Scientist: The target is a bacterial DUF2158 domain-containing protein: MVSKEVYVVGDIVVLRSGGPNMTVNEVITESYKGKDGLCKESYFCQWFVNSRLESGLFSQESLLNMSL

The starting antibody Fv is: VH: QVQLVQSGAEVKKPGSSVKVSCKASGGSIEDFGIGWVRQAPGQGLEWVGSVFPLDGKTNYARKFQGRVTITADKSSNIAYMELTSLRFEDTAVYYCARRRLPDDDDTDRITFYGFDVWGQGTTVTVSS VL: QSALTQPPSASGSPGQSVTISCTGTYNDVRLGKFLSWYQQHAGKVPKLMIFEATKRPSGVPDRFSGSKSGNTASLTVSGLQAEDEADYYCSSLVSGKGIYVFGGGTKLTVL

Predicted structure:
């Protein structure tokens, strides 16, 4: 698995805990303080569960890059 | 808990500048975001801009871009908002407010809490 | 210009429920992730009442509730009390780019 420290709109990501591939729809420029004490971005992502569109806001640290 | 105490009222002439301070106590300013919201007499709330003091990143409302500078001094635990080229319509109460950051726990979601602690406000009057 | 539209006023009698709407022109209201409600009594600082469209901070009575449907978020105040008379503002990020807007505010009168 390849960790990418910064994502952009259109990137395909997955949670480190598993689950569906998600599309980064928006980068939230209001940073937060990560567990390592460093500034992190958060990402508004969208994905489908069957035909239902789901969305969520995820920490930079929780995501893995699937875009290759 | 976190409290925000702002500098005192200011009376300014058109074309001058004002710098309002916002001192945090009960917590480190680098652990949350600081927003600035103003309210002209008899009017509603208007967001001016925000800073994340840990890295100094800022965002400004488009109407203030080029006239506002928001900064934070982590060592003194004070955030600042400076507004230049003052106009009569800049007469308002200026609030600083904390945006609480999410706990970075074992959940995979970030909670966005809004502005939950507010300073007492600083009245800025622009008059000749 | 504000992207969030609120009615300028609302009213109700003690014990009744009143709903204040907040209509956005962007999907952020529909999703509600950044949507907050604030109460402001005359001469006082604003107080956060609702975040993420439906969640209450600790210390806010459960008679204040938030909901959303389509591009409209709503604040419902049930069991109206005289002290609920205040201005109410919704707020959200516009496009989630760290740019915030407030609705124009709603003056709630308790009759």
């Amino acid at each position: 698995m390849v960790s990418k420290e910064v994502y952009v709109v259109g990137d395909i990501v997955v949670l480190r805990s598993g689950g569906p591939n998600m599309t980064v729809n928006e980068v939230i420029t209001e940073s937060y303080k990560g567990k390592d004490g460093l500034c992190k971005e958060s990402y508004f992502c969208q994905w489908f569960v069957n035909s239902r569109l789901e969305s969520g806001l995820f920490s930079q640290e929780s995501l893995l890059n699937m875009s290759l | 808990q976190v409290q925000l105490v702002q500098s005192g009222a200011e009376v300014k002439k058109p074309g001058s500048s004002v710098k309002v301070s916002c001192k945090a106590s009960g917590g480190s300013i680098e652990d949350f975001g600081i927003g600035w919201v103003r309210q002209a007499p008899g009017q509603g709330l208007e967001w001016v801009g925000s800073v994340f003091p840990l890295d100094g990143k800022t965002n400004y409302a488009r109407k203030f871009q080029g006239r506002v500078t928001i900064t934070a001094d982590k060592s003194s635990n004070i955030a600042y908002m400076e507004l230049t080229s003052l106009r009569f319509e800049d007469t308002a109460v200026y609030y600083c407010a904390r945006r609480r950051l999410p706990d970075d726990d074992d959940t995979d979601r970030i909670t966005f809490y809004g502005f939950d602690v507010w300073g007492q406000g600083t009245t800025v009057t622009v008059s000749s | 210009q504000s992207a969030l539209t609120q009615p300028p006023s609302a009213s109700g009698s003690p014990g009744q429920s009143v709903t204040i709407s907040c209509t956005g022109t962007y999907n952020d209201v529909r999703l509600g992730k950044f949507l907050s409600w604030y109460q402001q009594h005359a001469g006082k600082v604003p107080k956060l009442m609702i975040f993420e469209a439906t969640k209450r901070p600790s210390g806010v009575p459960d008679r204040f509730s938030g909901s959303k449907s389509g591009n409209t978020a709503s604040l419902t105040v049930s069991g109206l009390q005289a002290e609920d008379e205040a201005d109410y503002y919704c707020s959200s990020l516009v496009s989630g780019k760290g740019i915030y807007v407030f609705g124009g505010g709603t003056k709630l009168t308790v009759l």

Where does it sit?

Colleague: Against target strands carrying E26, I28, F44 and L57 to S59, and a loop including E30, Y32 and K33. Every structure and binding outcome here is a computed prediction, not a measurement. Numbering is sequential along each chain; HC and LC mark the heavy and light chains, and unprefixed residues are the target's.

Scientist: LC G96, in CDR-L3, makes a backbone hydrogen bond to E26. What does LC G96R do?

Colleague: It gives a better predicted binder, which becomes the current lead. Arginine keeps that bond and adds packing and a salt bridge with E26, the likely gain.

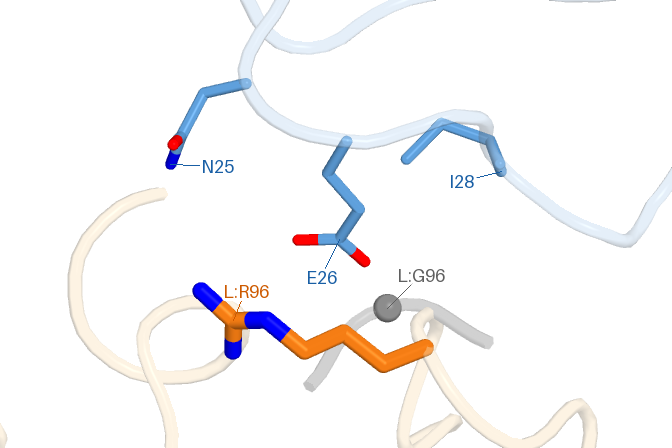
LC G96R near target N25, E26 and I28, with the old side chain gray, the new orange and target residues blue. Only one of the repeated predictions is pictured each time, with dashes for its possible hydrogen bonds; the text follows the consensus of the predictions, so the two can differ.

Scientist: LC L31, in CDR-L1, rests against F44. What about LC L31N?

Colleague: The design is a poorer predicted binder, with no reliable pose. Asparagine may suit the aromatic ring less than leucine does in this setting.

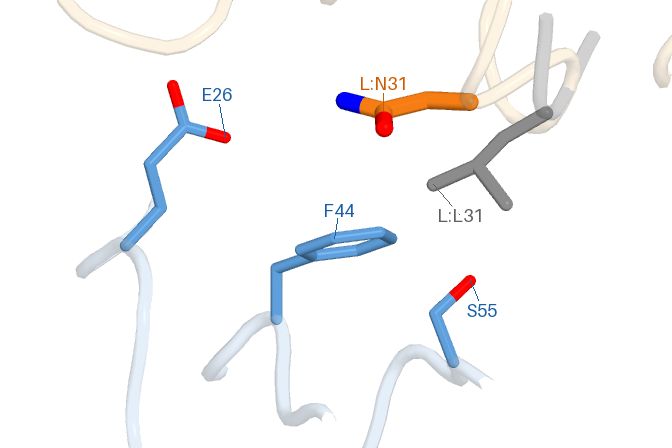
LC L31N near target E26, F44 and S55.

Scientist: And HC I110V, where the CDR-H3 isoleucine touches Y32 and S59?

Colleague: Also a poorer predicted binder. Valine contacts L57 through S59 and pairs backbones with L57, while Y32 is lost and HC F112 leaves I28. Those losses may outweigh the gains.

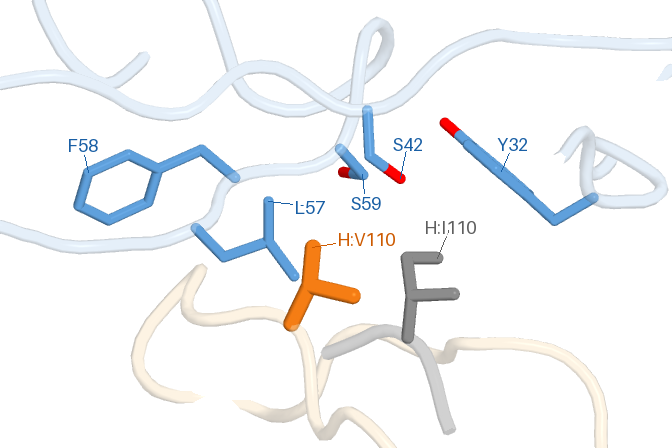
HC I110V near target Y32 and L57 to S59.

Scientist: HC R99, in CDR-H3, forms a salt bridge with E30. How does HC R99Q fare?

Colleague: It is a far poorer predicted binder and has no dependable pose. Neutral glutamine cannot balance E30's charge, a plausible cause.

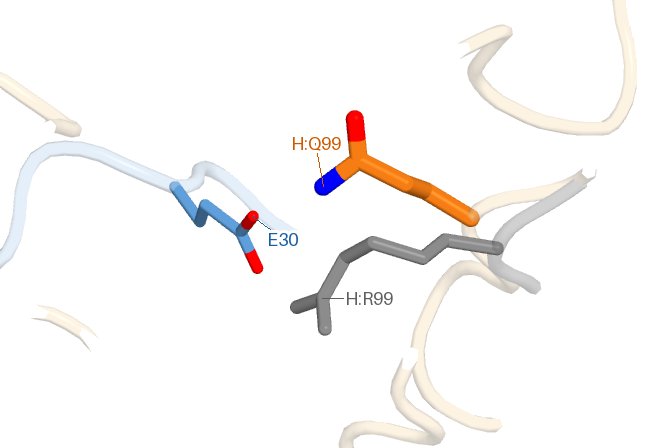
HC R99Q, laid onto the earlier pose, near target E30.

Scientist: HC F112, in the same loop, lies against I28. What about HC F112L?

Colleague: That makes a much poorer predicted binder, again without a clear pose. Leucine is hydrophobic too, so the ring's size or shape probably matters.

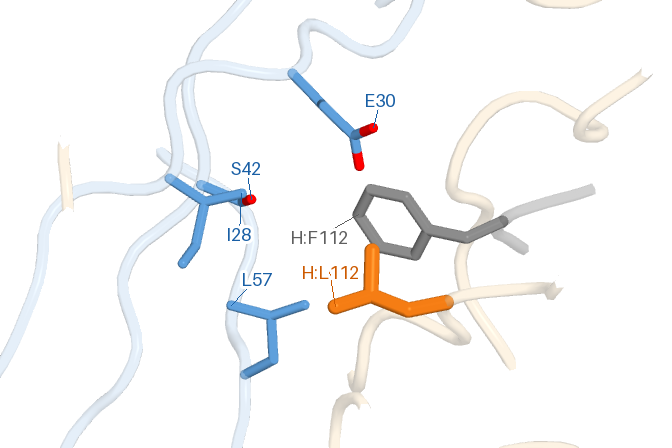
HC F112L near target I28, E30 and L57.

Scientist: HC L54, in CDR-H2, touches Y32 and K33. And HC L54I?

Colleague: A poorer predicted binder results, its placement uncertain. Branching nearer the backbone may fit this spot badly.

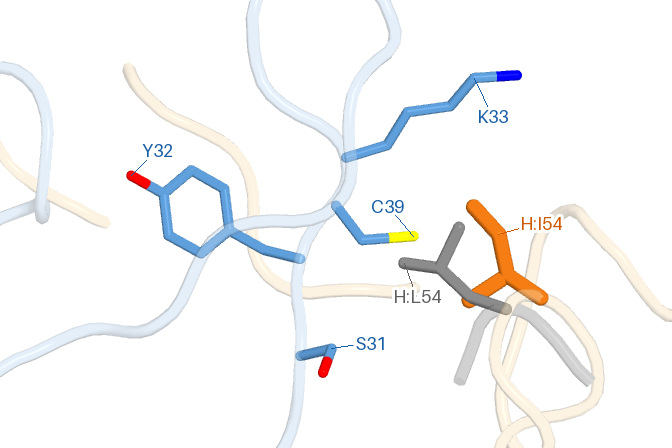
HC L54I near target Y32, K33 and C39.

Scientist: What of LC R96Y, replacing the arginine paired with E26?

Colleague: It is a poorer predicted binder with no settled pose. Tyrosine, like glycine, lacks the positive charge that seems to help here.

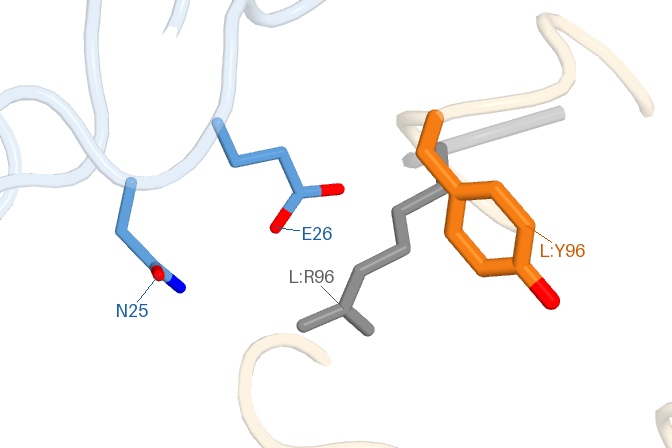
LC R96Y near target N25 and E26.

Scientist: Next door, LC S95 hydrogen-bonds to E26 and, through backbone, T29. How about LC S95Y?

Colleague: This too is a poorer predicted binder. The pose moves, tyrosine lies against N25 without either bond, and HC F112 loses I28. The ring may be too bulky.

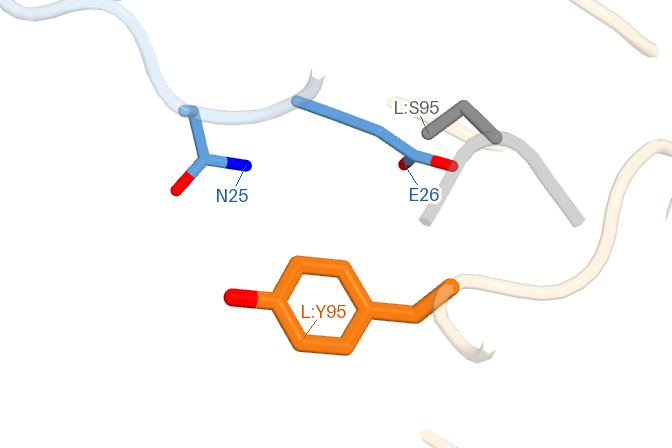
LC S95Y near target N25 and E26, with the old binder laid onto the new pose.

Scientist: Consider HC G33N + LC L31N + LC K33Y. The CDR-H1 glycine has no consistent contact; in CDR-L1, leucine touches F44 and lysine touches L57.

Colleague: Together they make a better predicted binder, now the current lead. In a shifted pose, LC Y33 covers F44, G56 and L57 and hydrogen-bonds to L57's backbone. LC N31 touches F44, HC N33 touches nothing steadily, and HC R99 loses its salt bridge. Tyrosine's coverage may help, but no swap can be singled out, and LC L31N was unfavorable alone.

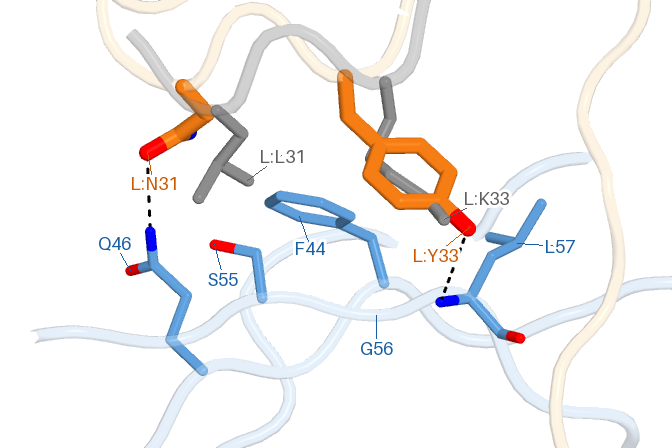
LC K33Y and LC L31N near target F44, G56 and L57, with the old binder laid onto the new pose.

Scientist: What about HC P102I + HC D108G + HC I110L + LC L93H? In CDR-H3, proline contacts Y32 and K33, aspartate L15 and S17, and isoleucine Y32 and L57 through S59. The CDR-L3 leucine touches I28.

Colleague: This is a far better predicted binder and takes over as the current lead. The pose shifts again. HC G108 pairs backbones with S59, HC L110 retains isoleucine's contacts, including a backbone bond to L57, and HC F52 gains S31 through K33. HC I102 has no regular partner, and LC H93 only grazes I28 and E30. Glycine may let the loop lie along the strand, though credit belongs to the set.

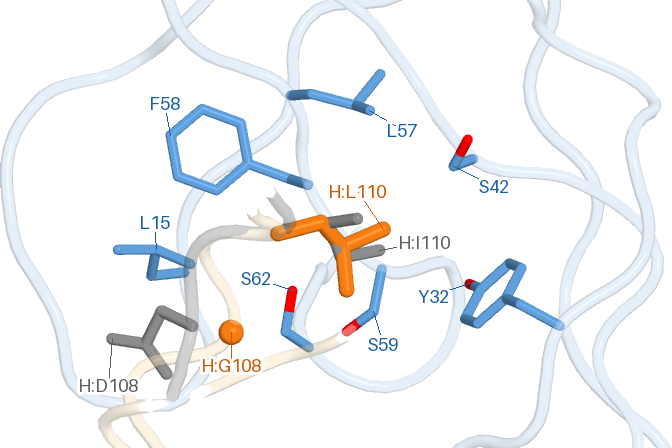
HC I110L and HC D108G near target Y32 and L57 to S59.

Scientist: Now HC R99M + HC L101K + HC T107E + HC L110D, all in CDR-H3. Arginine again pairs with E30, both leucines touch Y32 and L57, and threonine brushes L15.

Colleague: The result is a far poorer predicted binder lacking a credible pose. Charging two hydrophobic contacts while removing a salt bridge could explain it, but the effects are inseparable.

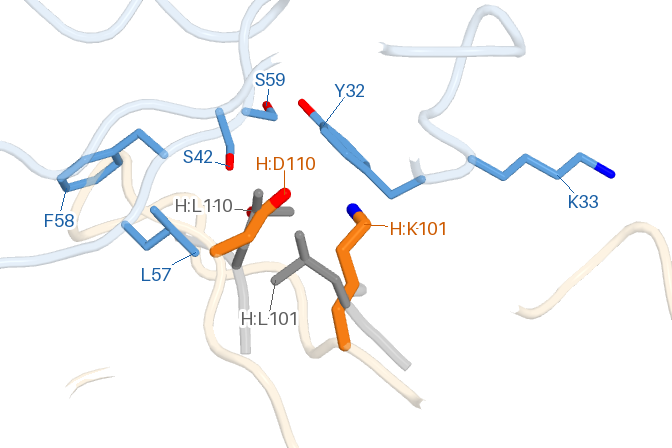
HC L110D and HC L101K, laid onto the earlier pose, near target Y32, L57 and F58.

Scientist: LC L35, in CDR-L1, has no lasting target contact. What does LC L35A do?

Colleague: It yields a better predicted binder, the new current lead. Alanine makes no steady contact either, so the effect is probably indirect: LC F34 gains F44 and HC F112 gains L57, although LC Y33 loses L57.

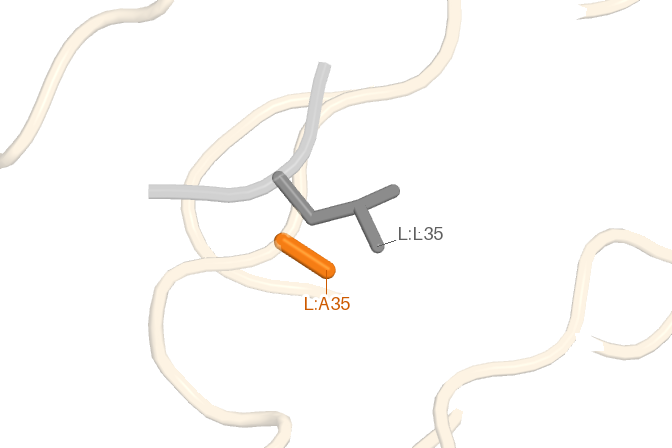
LC L35A, with no target residue close enough to draw.

Scientist: HC D31, in CDR-H1, has a salt bridge to target K33. And HC D31K?

Colleague: Reversing the charge gives a poorer predicted binder. The contact disappears, presumably because two lysines repel.

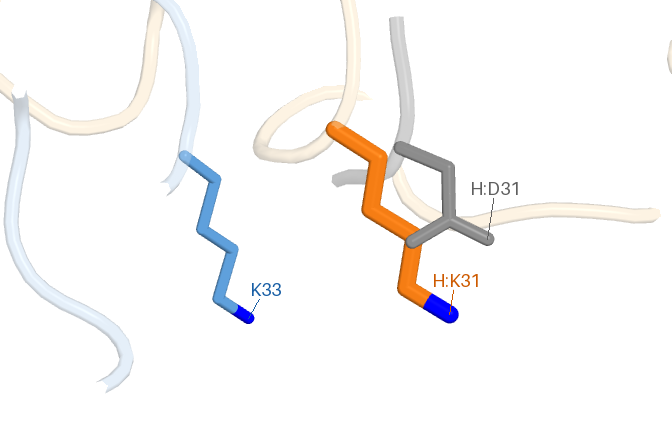
HC D31K near target K33.

Scientist: LC F34 sits against I28 and F44. How does LC F34E fare?

Colleague: It is a much poorer predicted binder. Glutamate holds neither contact, likely because a charge suits this hydrophobic patch badly.

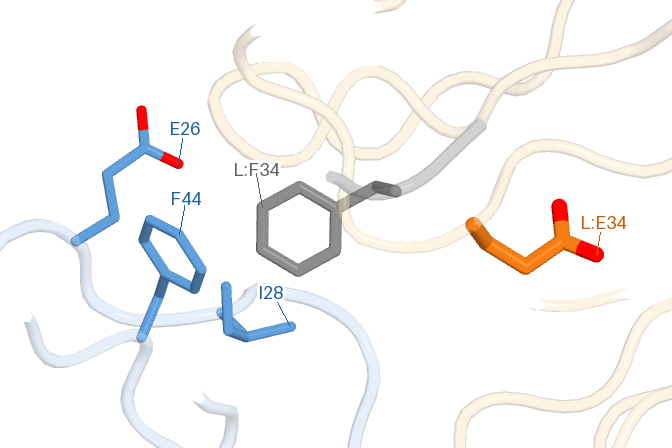
LC F34E near target E26, I28 and F44.

Scientist: HC R109, in CDR-H3, touches F58 and hydrogen-bonds to S55's backbone. What about HC R109Q?

Colleague: That design is a poorer predicted binder. Glutamine keeps F58 but loses the bond, perhaps for lack of reach.

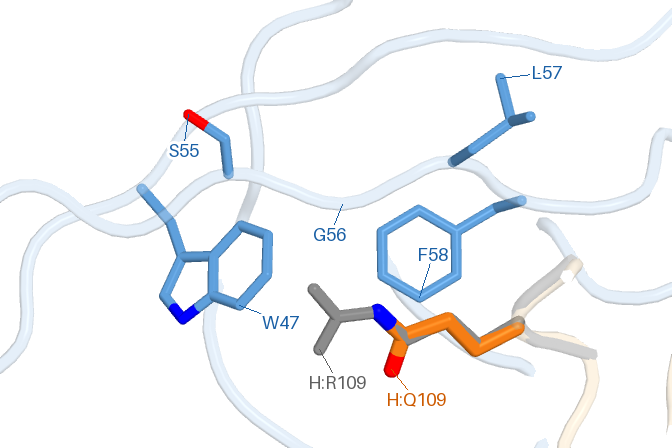
HC R109Q near target S55 and F58.

Scientist: And HC R99H + LC N31R + LC G98S? Arginine pairs with E30, asparagine touches F44, and the CDR-L3 glycine skims T29.

Colleague: They give a poorer predicted binder. LC S98 adds hydrogen bonds to T29 and E30, but HC H99 trades the salt bridge for a hydrogen bond, and LC R31 leaves F44. Either loss could be responsible.

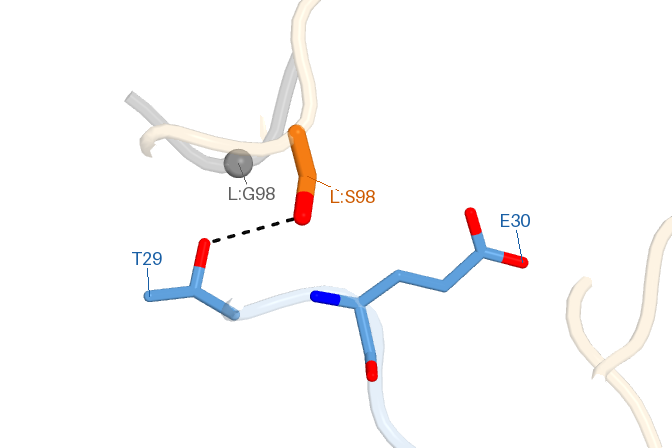
LC G98S near target T29 and E30.

Scientist: Take HC G108H + HC L110Y + LC H93I + LC S95R. Glycine pairs with S59, leucine spans Y32 and L57 through S59, histidine touches I28, and both LC residues hydrogen-bond to E26.

Colleague: The combination is a far poorer predicted binder. HC Y110 preserves leucine's contacts, but HC H108 touches S62 instead of pairing with S59. LC I93 hardly reaches I28, and LC R95 merely rests against E26. The lost hydrogen bonds may be the cost.

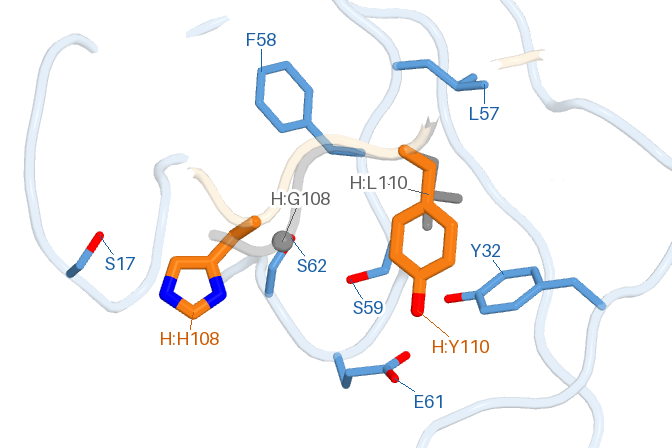
HC L110Y and HC G108H near target Y32, S59 and S62.

Scientist: What about HC G33's replacement and two others, HC N33K + LC Y33W + LC H93W? Asparagine grazes E30, tyrosine covers F44 and G56, and histidine contacts E26 and I28.

Colleague: It is a poorer predicted binder, despite HC K33 forming a salt bridge with E30 and LC W33 a hydrogen bond to S55. LC W93 touches I28 and E30 but loses the E26 bond. The contacts leave the cause unclear.

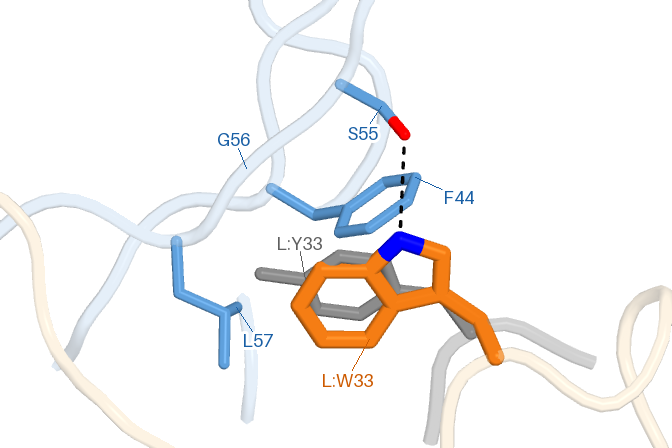
LC Y33W near target F44, S55 and G56.

Scientist: Which design is best overall?

Colleague: The current lead, a far better predicted binder than the start, with a confidently modelled interface. It carries HC G33N + P102I + D108G + I110L and LC L31N + K33Y + L35A + L93H + G96R: VH: QVQLVQSGAEVKKPGSSVKVSCKASGGSIEDFNIGWVRQAPGQGLEWVGSVFPLDGKTNYARKFQGRVTITADKSSNIAYMELTSLRFEDTAVYYCARRRLIDDDDTGRLTFYGFDVWGQGTTVTVSS VL: QSALTQPPSASGSPGQSVTISCTGTYNDVRNGYFASWYQQHAGKVPKLMIFEATKRPSGVPDRFSGSKSGNTASLTVSGLQAEDEADYYCSSHVSRKGIYVFGGGTKLTVL

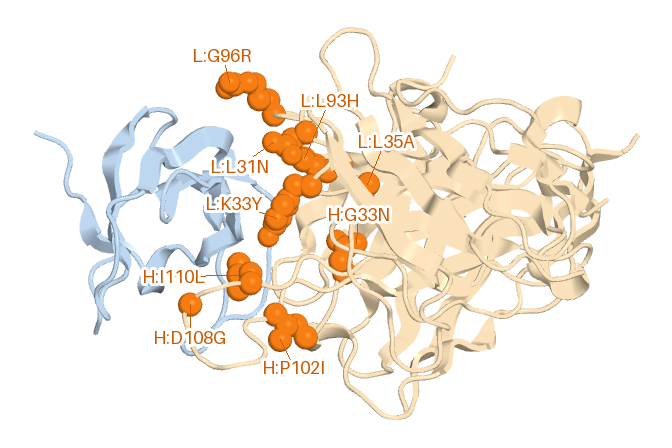
The final complex, target pale blue and binder pale orange, with changed side chains as orange spheres.

Scientist: So what does this target want?

Colleague: The predictions favor aromatic LC Y33 and LC F34 over the F44 and I28 patch, and hydrophobic HC L101, L110 and F112 around Y32 and L57. They favor CDR-H3 pairing backbones with L57 and S59, with glycine at HC 108 and arginine at HC 109, while HC F52 and L54 cover the loop around target K33.

Charges should be complementary: HC R99 for E30 and HC D31 for K33. Near E26, the predictions prefer modest hydrogen-bonding residues at LC 93 and 95, and arginine at LC 96, although its salt bridge is absent from the final model. They disfavor charges on the hydrophobic contacts, bulk at LC 95 and a smaller side chain at HC 112.